A serine on one of the target's helices sits at the heart of this site, with a tyrosine and an asparagine about a turn away. The target is a putative transcriptional regulator from Acidilobus, possibly just one domain of it.

Target: MLAMAEDEWVKSKLQEVLEKISSEDKRITPQRVLLTKLILSKVKEHASLKELFDAAQEELPRVGISTVYNTIKMLESMGIVDTFIVNDKLRIDQPIPHINVYCLDSDKIFDVDGDVASTVMDSLKSKGLNVKKIVVEAYCSGEKKEDRGPGDSISNLI

The starting design is a 94-residue minibinder: DEDDDDELKIKVEQDRDDDGNYVFRLTIERDGREIRARVELDRDGDTDVDEDNENGLEVIVEIERDDDGYVNLRVARTPNSKFQEVRVKPERDQ

The predicted pose of the binder on its target:
């Protein structure tokens, strides 16, 4: 499902990276190919640098965090990924205009799709903005927020 | 004075490996501890960074080349902190 779609996206983007490197008459090491695949496979889950580093060490035990960081920056310079900082962590993202939600209660990120995203983007575009990114901070598990007390919800009022 | 407690003390030594690649050895002092990093720059401009930081001390090391043949070695505590730069010219001969 999502893993299958990511595999095709990853394969396509990896080919794009290899073509860009070849067009510049440069080489890429097998280590950089592996890191590129790993990074691309975690773009849609907005992996942090630390999460990418931990994952990379499973296959490359001697890899340093700077090597992972520099691979991310290479991909960013090619327009293959984007990066942003949230909660003091560097995270990777797709390099297209869209809306991220950062969940204050879980430290997770997801994207807003569909009609809501289109409406927001169209509205901002109609104001003359060329939006690069929107980040929404939210509490994503509403019932666990303890926002009112036992008698405040409909289920408690019956 | 705008020096603060987060500034890193960075020393850079240059070398060449057996294949003729440029090697930059960084000694980075942080909170009384020493972090060593080794940056290679090969003939194609590809870089490799190997950090020798045990006990959980981490730094981000980045290398940039400019048009004048100089190299900027950039070091930060985290990806979102200020990078300190050391600009060096790669040595041609011993």
């Amino acid at each position: 499902m999502l893993a299958m779609a990511e595999d095709e996206w990853v394969k396509s983007k990896l080919q794009e990276v290899l073509e860009k490197i070849s067009s510049e008459d440069k080489r890429i090491t097998p280590q950089r190919v592996l890191l590129t695949k790993l990074i691309l496979s975690k773009v849609k889950e907005h992996a942090s640098l630390k999460e990418l580093f931990d994952a990379a060490q499973e296959e490359l035990p001697r890899v340093g965090i700077s090597t992972v960081y520099n691979t991310i920056k290479m991909l960013e310079s090619m327009g293959i990924v984007d990066t942003f900082i949230v909660n003091d962590k560097l995270r990777i993202d797709q390099p297209i205009p869209h809306i991220n939600v950062y969940c204050l209660d879980s430290d997770k990120i997801f994207d807003v799709d569909g009609d809501v995203a289109s409406t927001v983007m169209d509205s901002l575009k109609s104001k003359g903005l060329n939006v690069k990114k929107i980040v929404v901070e939210a509490y994503c598990s509403g019932e666990k927020k303890e926002d009112r007390g036992p008698g405040d919800s409909i289920s408690n009022l019956i | 004075d705008e020096d603060d407690d987060d500034e890193l003390k960075i020393k850079v030594e240059q070398d060449r490996d057996d294949d003729g690649n440029y090697v930059f050895r960084l000694t980075i002092e942080r909170d009384g501890r020493e972090i060593r990093a080794r940056v290679e720059l090969d003939r194609d401009g590809d870089t490799d960074v190997d950090e020798d930081n045990e006990n959980g001390l981490e730094v981000i090391v980045e290398i940039e080349r400019d048009d004048d043949g100089y190299v900027n070695l950039r070091v930060a505590r985290t990806p979102n902190s200020k990078f300190q730069e050391v600009r060096v010219k790669p040595e041609r001969d011993q």

All structures and outcomes here come from computation, not experiment. Each candidate is made from, and compared with, the best design so far, called the template. Edited residues always belong to the binder.

## Candidate 1

Problem: Loop residue D44 forms a salt bridge with target R27, while strand residue V49 rests against target S66 and makes a backbone hydrogen bond to T67. With D44→Y and V49→I, is predicted binding weaker or stronger?

Solution: Stronger, and this becomes the template. I49 keeps valine's contacts, Y44 only grazes target D25, K26 and R27, and binder D46 gains a salt bridge with target R32, which may offset the lost one.

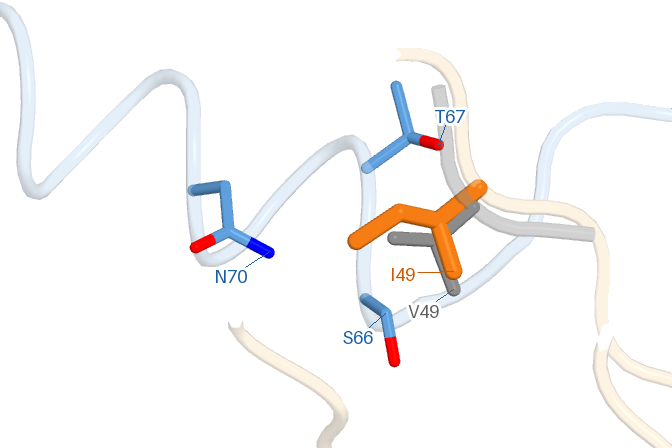
Binder edit V49→I is shown beside target S66, T67 and N70, with the old side chain gray, the new one orange and target residues blue. Each close-up shows one of several predicted models, with close polar atoms joined by dashes; the discussion ignores those that don't recur across predictions.

## Candidate 2

Problem: On the strands, E40 has no steady target contact, and V61's backbone hydrogen-bonds to target S66 and N70. Do E40→I and V61→I give less or more avid modelled binding?

Solution: More avid, so both carry forward. I40 stays out of contact, I61 keeps the bonds, and binder E51 stops leaning on target S66. Isoleucine suits strands, but the contacts don't explain the gain.

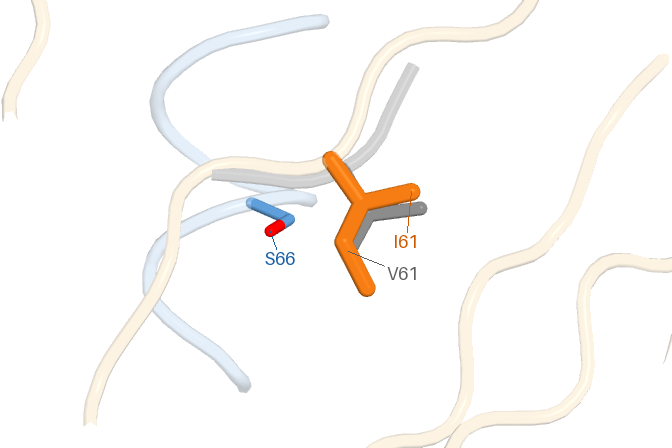
Edit V61→I appears beside target S66.

## Candidate 3

Problem: I49 and I61 engage the target's S66 helix, I60 lies against target I65 and Y69, and loop residue F83 also meets Y69. Would I49→S, I60→V, I61→H and F83→W help or hurt the predicted interaction?

Solution: Hurt, badly. The binder can no longer be placed reliably. Trading away strand-favoring, nonpolar isoleucines may contribute.

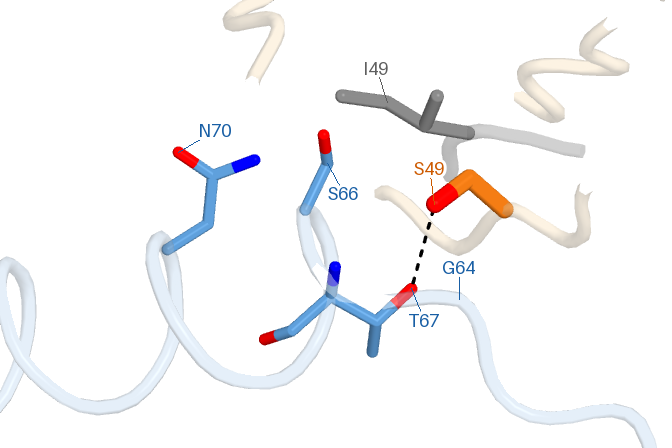
Edit I49→S appears with target G64, S66, T67 and N70.

## Candidate 4

Problem: Y44 brushes target D25 and R27, loop residue E58 brushes target F53, and I49 and I61 bond to the helix. Would Y44→N, I49→L, E58→L and I61→T strengthen the computed grip?

Solution: No, it weakens greatly. N44 makes no lasting contact, L58 skims target K50 and F53, and T61 keeps its bonds. L49 loses the backbone bond to target T67, and binder D46 its bond to target R27, both plausible costs.

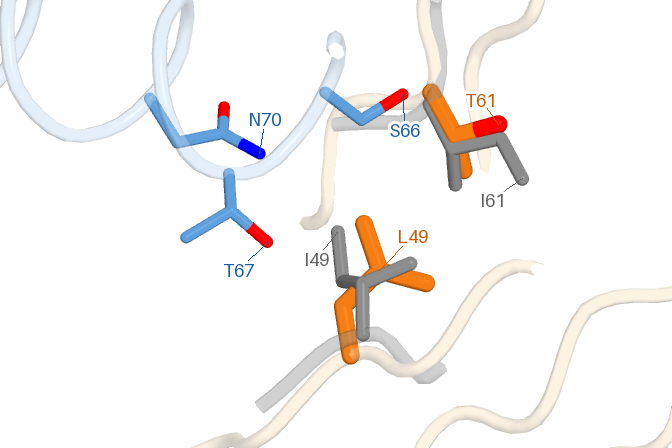
Edits I49→L and I61→T appear with target S66, T67 and N70.

## Candidate 5

Problem: Strand residue E62 lightly touches target Y69, N70 and K73, while loop residue E91 has no steady partner. Would E62→Q and E91→L be a predicted step backward?

Solution: No, more like standing still, and the template stays. Q62 settles against target Y69 and hydrogen-bonds to N70, while L91 remains unengaged. The new bond may merely replace one to water.

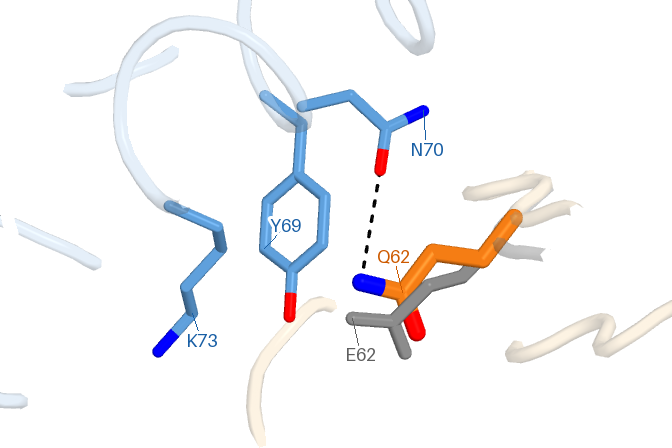
Edit E62→Q appears with target Y69, N70 and K73.

## Candidate 6

Problem: Strand residue D46 meets target K26, R27's backbone and R32. I49 and E51 contact target S66, and I60 covers target I65 and Y69. Is binding expected to be weaker or stronger with D46→E, I49→K, E51→Q and I60→L?

Solution: Far weaker, with no dependable bound arrangement. The edits add positive charge near a basic patch and reshape close contacts, and either could matter.

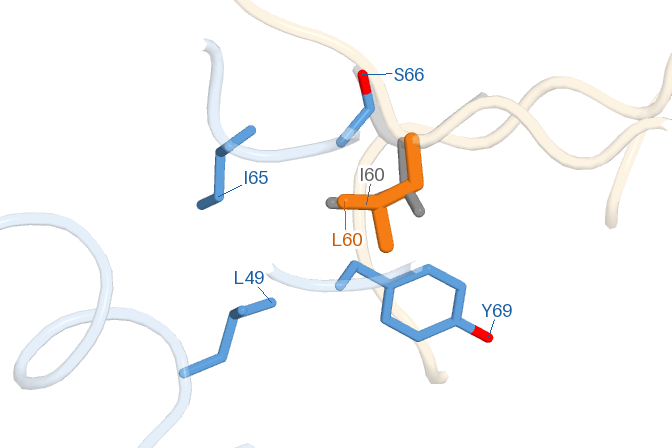
Edit I60→L appears with target L49, I65, S66 and Y69.

## Candidate 7

Problem: T47 grazes target R32, V59's backbone bonds to target S66, E62 skims the same helix, and loop residue P79 nestles against target L49, Y69 and L90. With T47→R, V59→E, E62→D and P79→F, is modelled binding less or more avid?

Solution: Much less avid, and the binder's position becomes uncertain. Arginine may repel target R32, or phenylalanine may overfill proline's niche.

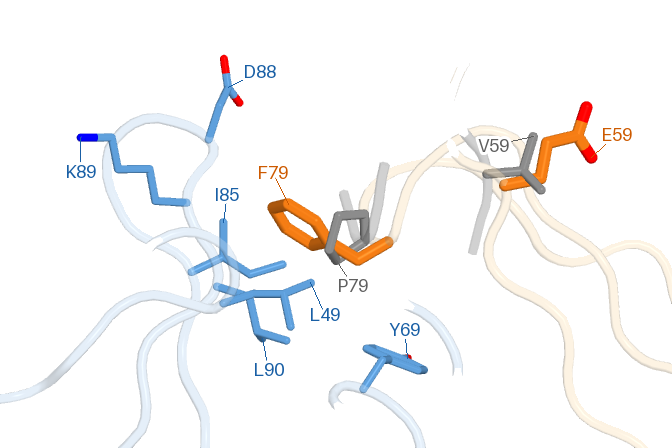
Edits P79→F and V59→E appear with target L49, Y69, I85, D88, K89 and L90.

## Candidate 8

Problem: Y44 brushes target D25 and R27. D46 rests on target K26, bonds to R27's backbone and pairs with R32. Would Y44→F and D46→A help or hurt in the prediction?

Solution: Hurt. F44 now lies against target R27, but A46 only skims R27 and T29. Losing the carboxylate that suits this basic patch is the likely cost.

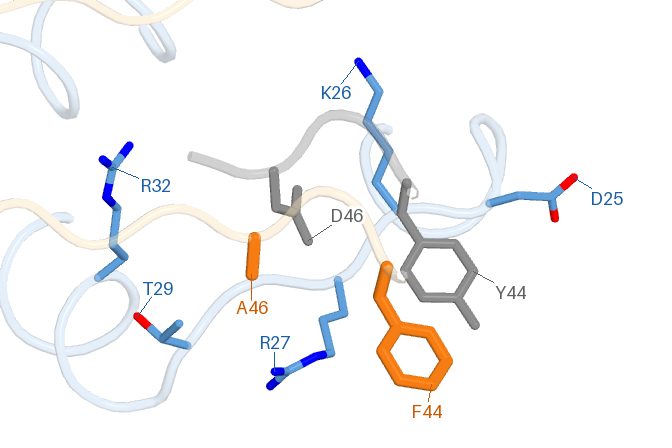
Edits D46→A and Y44→F appear with target D25, K26, R27, T29 and R32.

## Candidate 9

Problem: E58 grazes target F53, while loop residue N80 touches target I85 and hydrogen-bonds to D88. Would E58→Q and N80→A strengthen the predicted hold?

Solution: Yes, and this is the new template. Q58 rests on target I65, and A80 fits against target I85 and D88 without the hydrogen bond. Shedding charge and polarity beside nonpolar surfaces probably helps, though neither edit is tested alone.

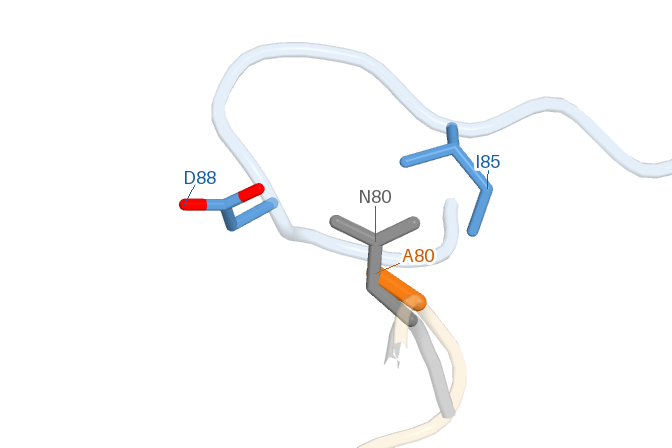
Edit N80→A appears with target I85 and D88.

## Candidate 10

Problem: Strand residue T47 now lacks a steady partner, and E62 still skims target Y69, N70 and K73. Would T47→V and E62→Q set computed binding back?

Solution: No, it holds about level, and neither edit is kept. V47 stays unengaged, Q62 bonds to target N70, and binder E51 gains a bond to target S66's backbone. These additions apparently bring little net benefit.

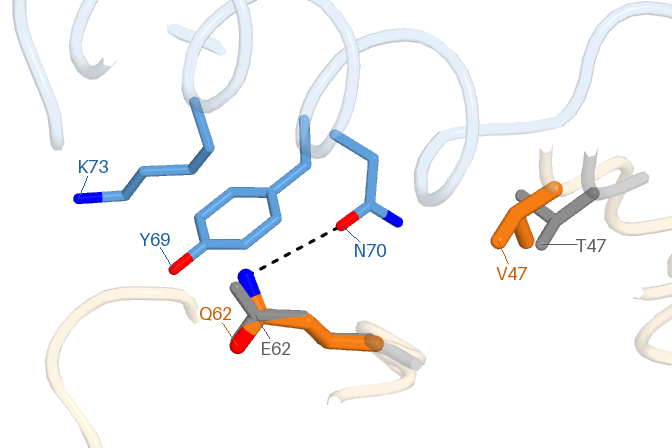
Edits E62→Q and T47→V appear with target Y69, N70 and K73.

## Candidate 11

Problem: D46 forms salt bridges with target R27 and R32, E51 bonds to target S66, E62 skims the helix, and P79 sits against target L49 and L90. Do D46→Q, E51→G, E62→D and P79→D make predicted binding weaker or stronger?

Solution: Weaker. The binder shifts: Q46 bonds only to target R27's backbone, G51 disengages, and D79 merely grazes target D88 and K89. D62 meets target Y69 and binder D52 bonds to target S66, but these gains seem unable to replace the salt bridges and nonpolar packing.

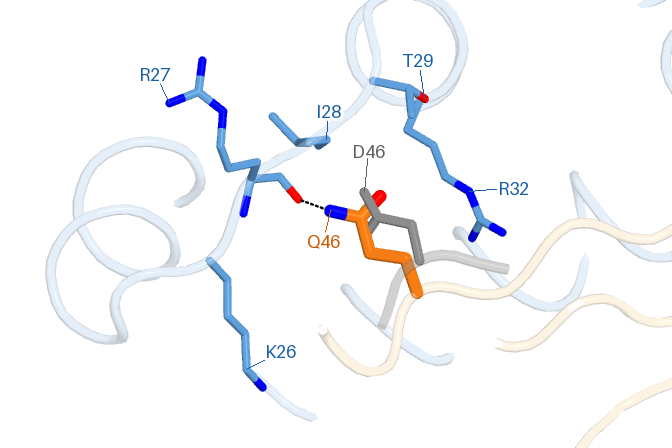
Edit D46→Q appears with target K26, R27, I28, T29 and R32.

## Candidate 12

Problem: P79 touches target L49 and L90, and F83 leans on target Y69. Is the variant with P79→K and F83→V expected to bind less or more avidly?

Solution: Far less avidly, and no trustworthy complex emerges. Lysine brings charge and flexibility to a greasy patch, and valine lacks the aromatic ring, so both are suspects.

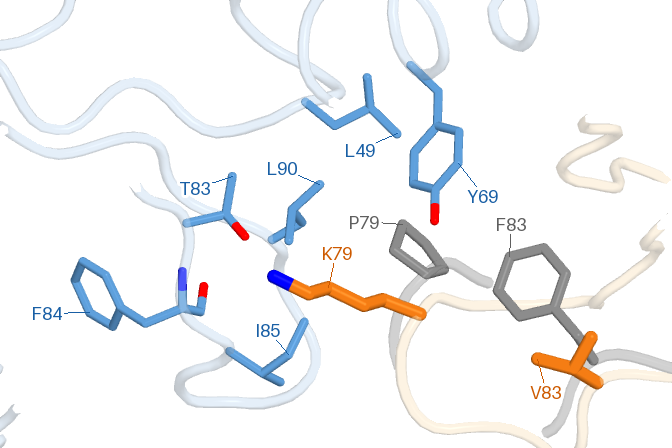
Edits P79→K and F83→V are laid onto the earlier design's pose, with target L49, Y69, T83, F84, I85 and L90.

## Candidate 13

Problem: I61's backbone bonds to target S66 and N70, and E62 brushes target Y69, N70 and K73. Would I61→F and E62→R help or hurt modelled binding?

Solution: Hurt, greatly. F61 keeps its bonds and presses on target S66, R62 lies against target Y69 and K73, and binder T47 gains bonds to target R32. However, binder D42 loses a salt bridge with target R27. Crowding at 61 or repulsion from K73 may outweigh the added contacts.

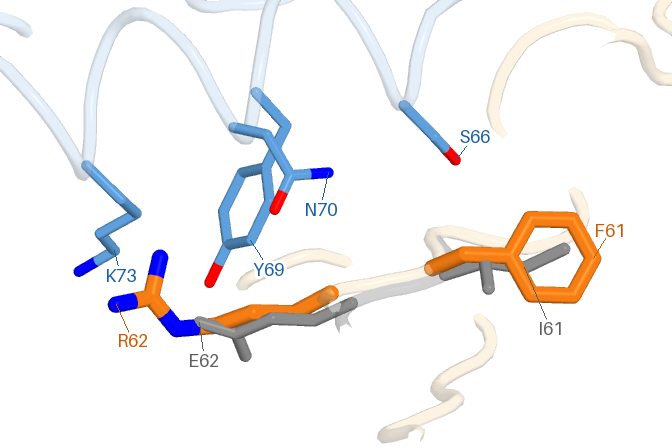
Edits I61→F and E62→R appear with target S66, Y69, N70 and K73.

## Candidate 14

Problem: I49 and I61 meet target S66, Q58 touches target I65, and P79 touches target L49 and L90. Would I49→T, Q58→I, I61→T and P79→L tighten the predicted grip?

Solution: No, it loosens sharply, leaving the binding mode unresolved. More polar strand residues or the loss of proline's rigidity could be responsible.

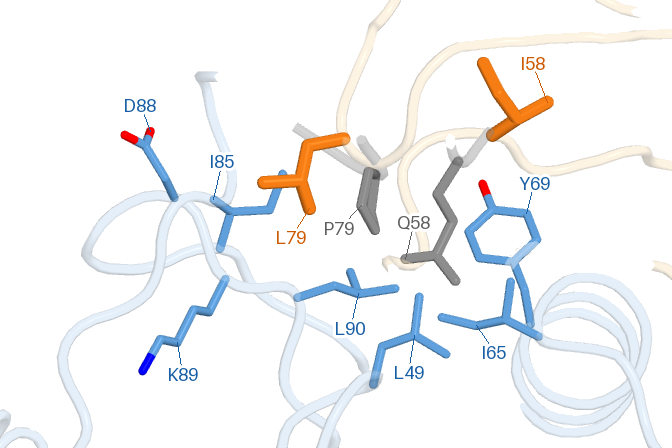
Edits P79→L and Q58→I appear with target L49, I65, Y69, I85, D88, K89 and L90.

## Candidate 15

Problem: D1 and N53 in loops and Y22 on a strand have no steady target contact, while E62 skims target Y69, N70 and K73. Would D1→N, Y22→N, N53→P and E62→Q be a step backward for computed binding?

Solution: No, a step forward, and all join the template. Q62 touches and bonds to target N70, and binder E51 closes in on target G64 and S66. The other edited residues stay out of contact. E62→Q brought no gain in earlier combinations, so they may matter indirectly, perhaps with P53 stiffening the loop after E51.

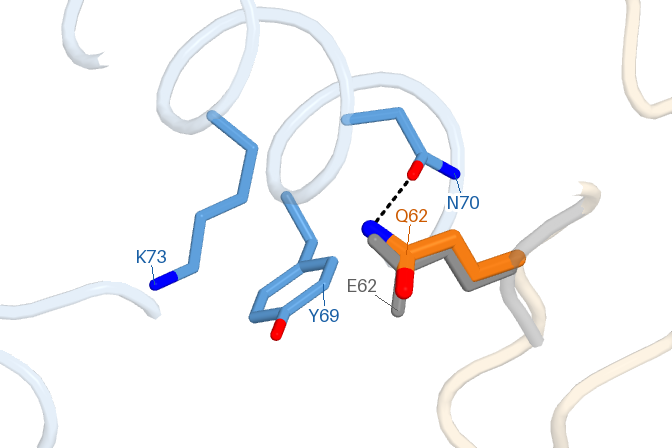
Edit E62→Q appears with target Y69, N70 and K73.

## Candidate 16

Problem: Loop residues D4 and D93, near the chain's ends, make no lasting target contact. Is predicted binding weaker or stronger with D4→E and D93→P?

Solution: Neither, so the template stands. The replacements also stay unengaged, which probably explains the indifference.

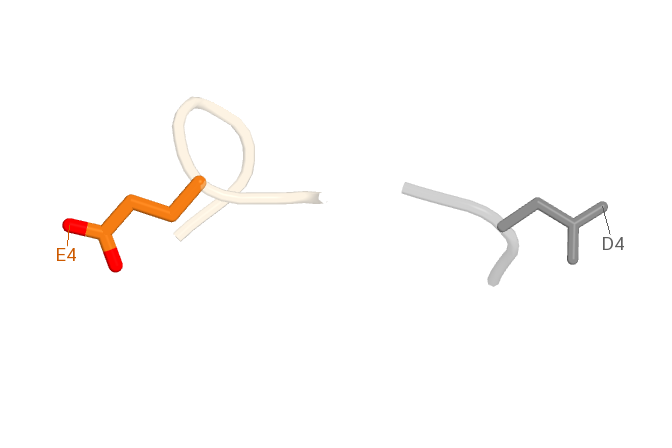
Edit D4→E appears with the old binder laid onto the new pose and no target residue close enough to draw.

## Candidate 17

Problem: E51 lies against target G64 and S66, bonding to the backbones of I65 and S66 and to the serine hydroxyl. I61's backbone bonds to target S66 and N70. Do E51→T and I61→L give less or more avid modelled binding?

Solution: Much less avid, and the edits are dropped. L61 keeps its bonds, but T51 loses contact and binder D46 lets go of target K26 and R27. Threonine is probably too short and lacks the charge to cap the helix's start, though leucine may share the blame.

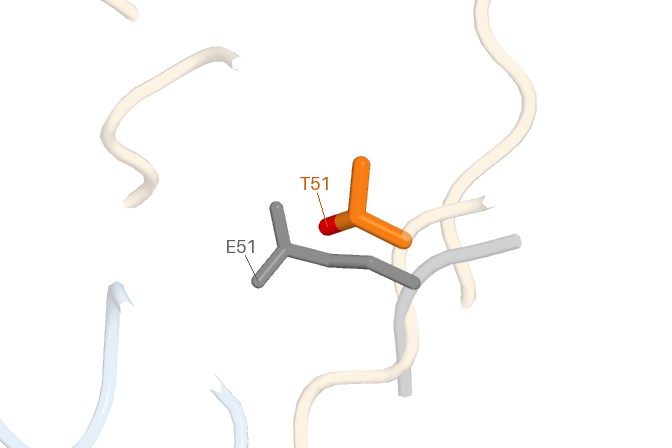
Edit E51→T appears with the old binder laid onto the new pose and no target residue close enough to draw.

## What this target wants

Candidate 15 is the best overall, with a confidently modelled interface and predicted binding far better than the start: NEDDDDELKIKVEQDRDDDGNNVFRLTIERDGREIRARVILDRYGDTDIDEDPENGLQVIIQIERDDDGYVNLRVARTPASKFQEVRVKPERDQ

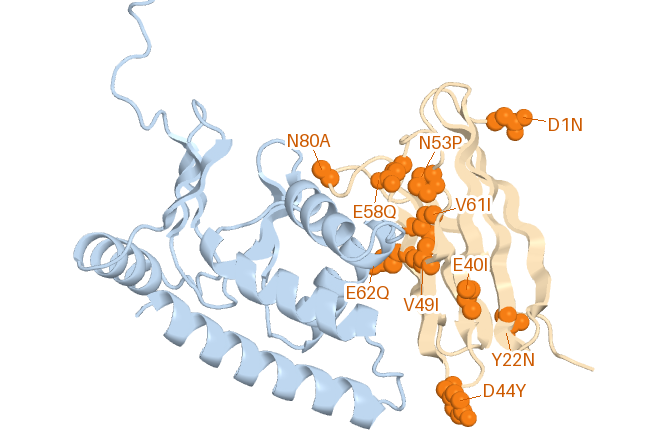
The final complex shows the target in pale blue and the binder in pale orange, with side chains that differ from the start as orange spheres.

The predictions favor a binder that surrounds target S66. Binder E51 offers a long acidic side chain to the start of that helix, while the backbones of I49, V59 and I61 bond to target S66, T67 and N70. Branched nonpolar residues suit these backbone-bonding positions, with isoleucine preferred at 49 and 61.

On one flank, the predictions favor aspartate at binder position 46, facing target K26, R27 and R32. On the other, they favor nonpolar I60, rigid P79 and aromatic F83 around target Y69, small A80 against target I85, and neutral Q58 by target F53 and I65. Binder Q62 fits target N70, though its own benefit is unproven.

Most edits come in groups, so individual blame is uncertain. Still, the predictions argue against removing the acids at binder positions 46 and 51, replacing P79, putting polar or aromatic residues at 61, or adding positive charge near the target's arginines and lysines.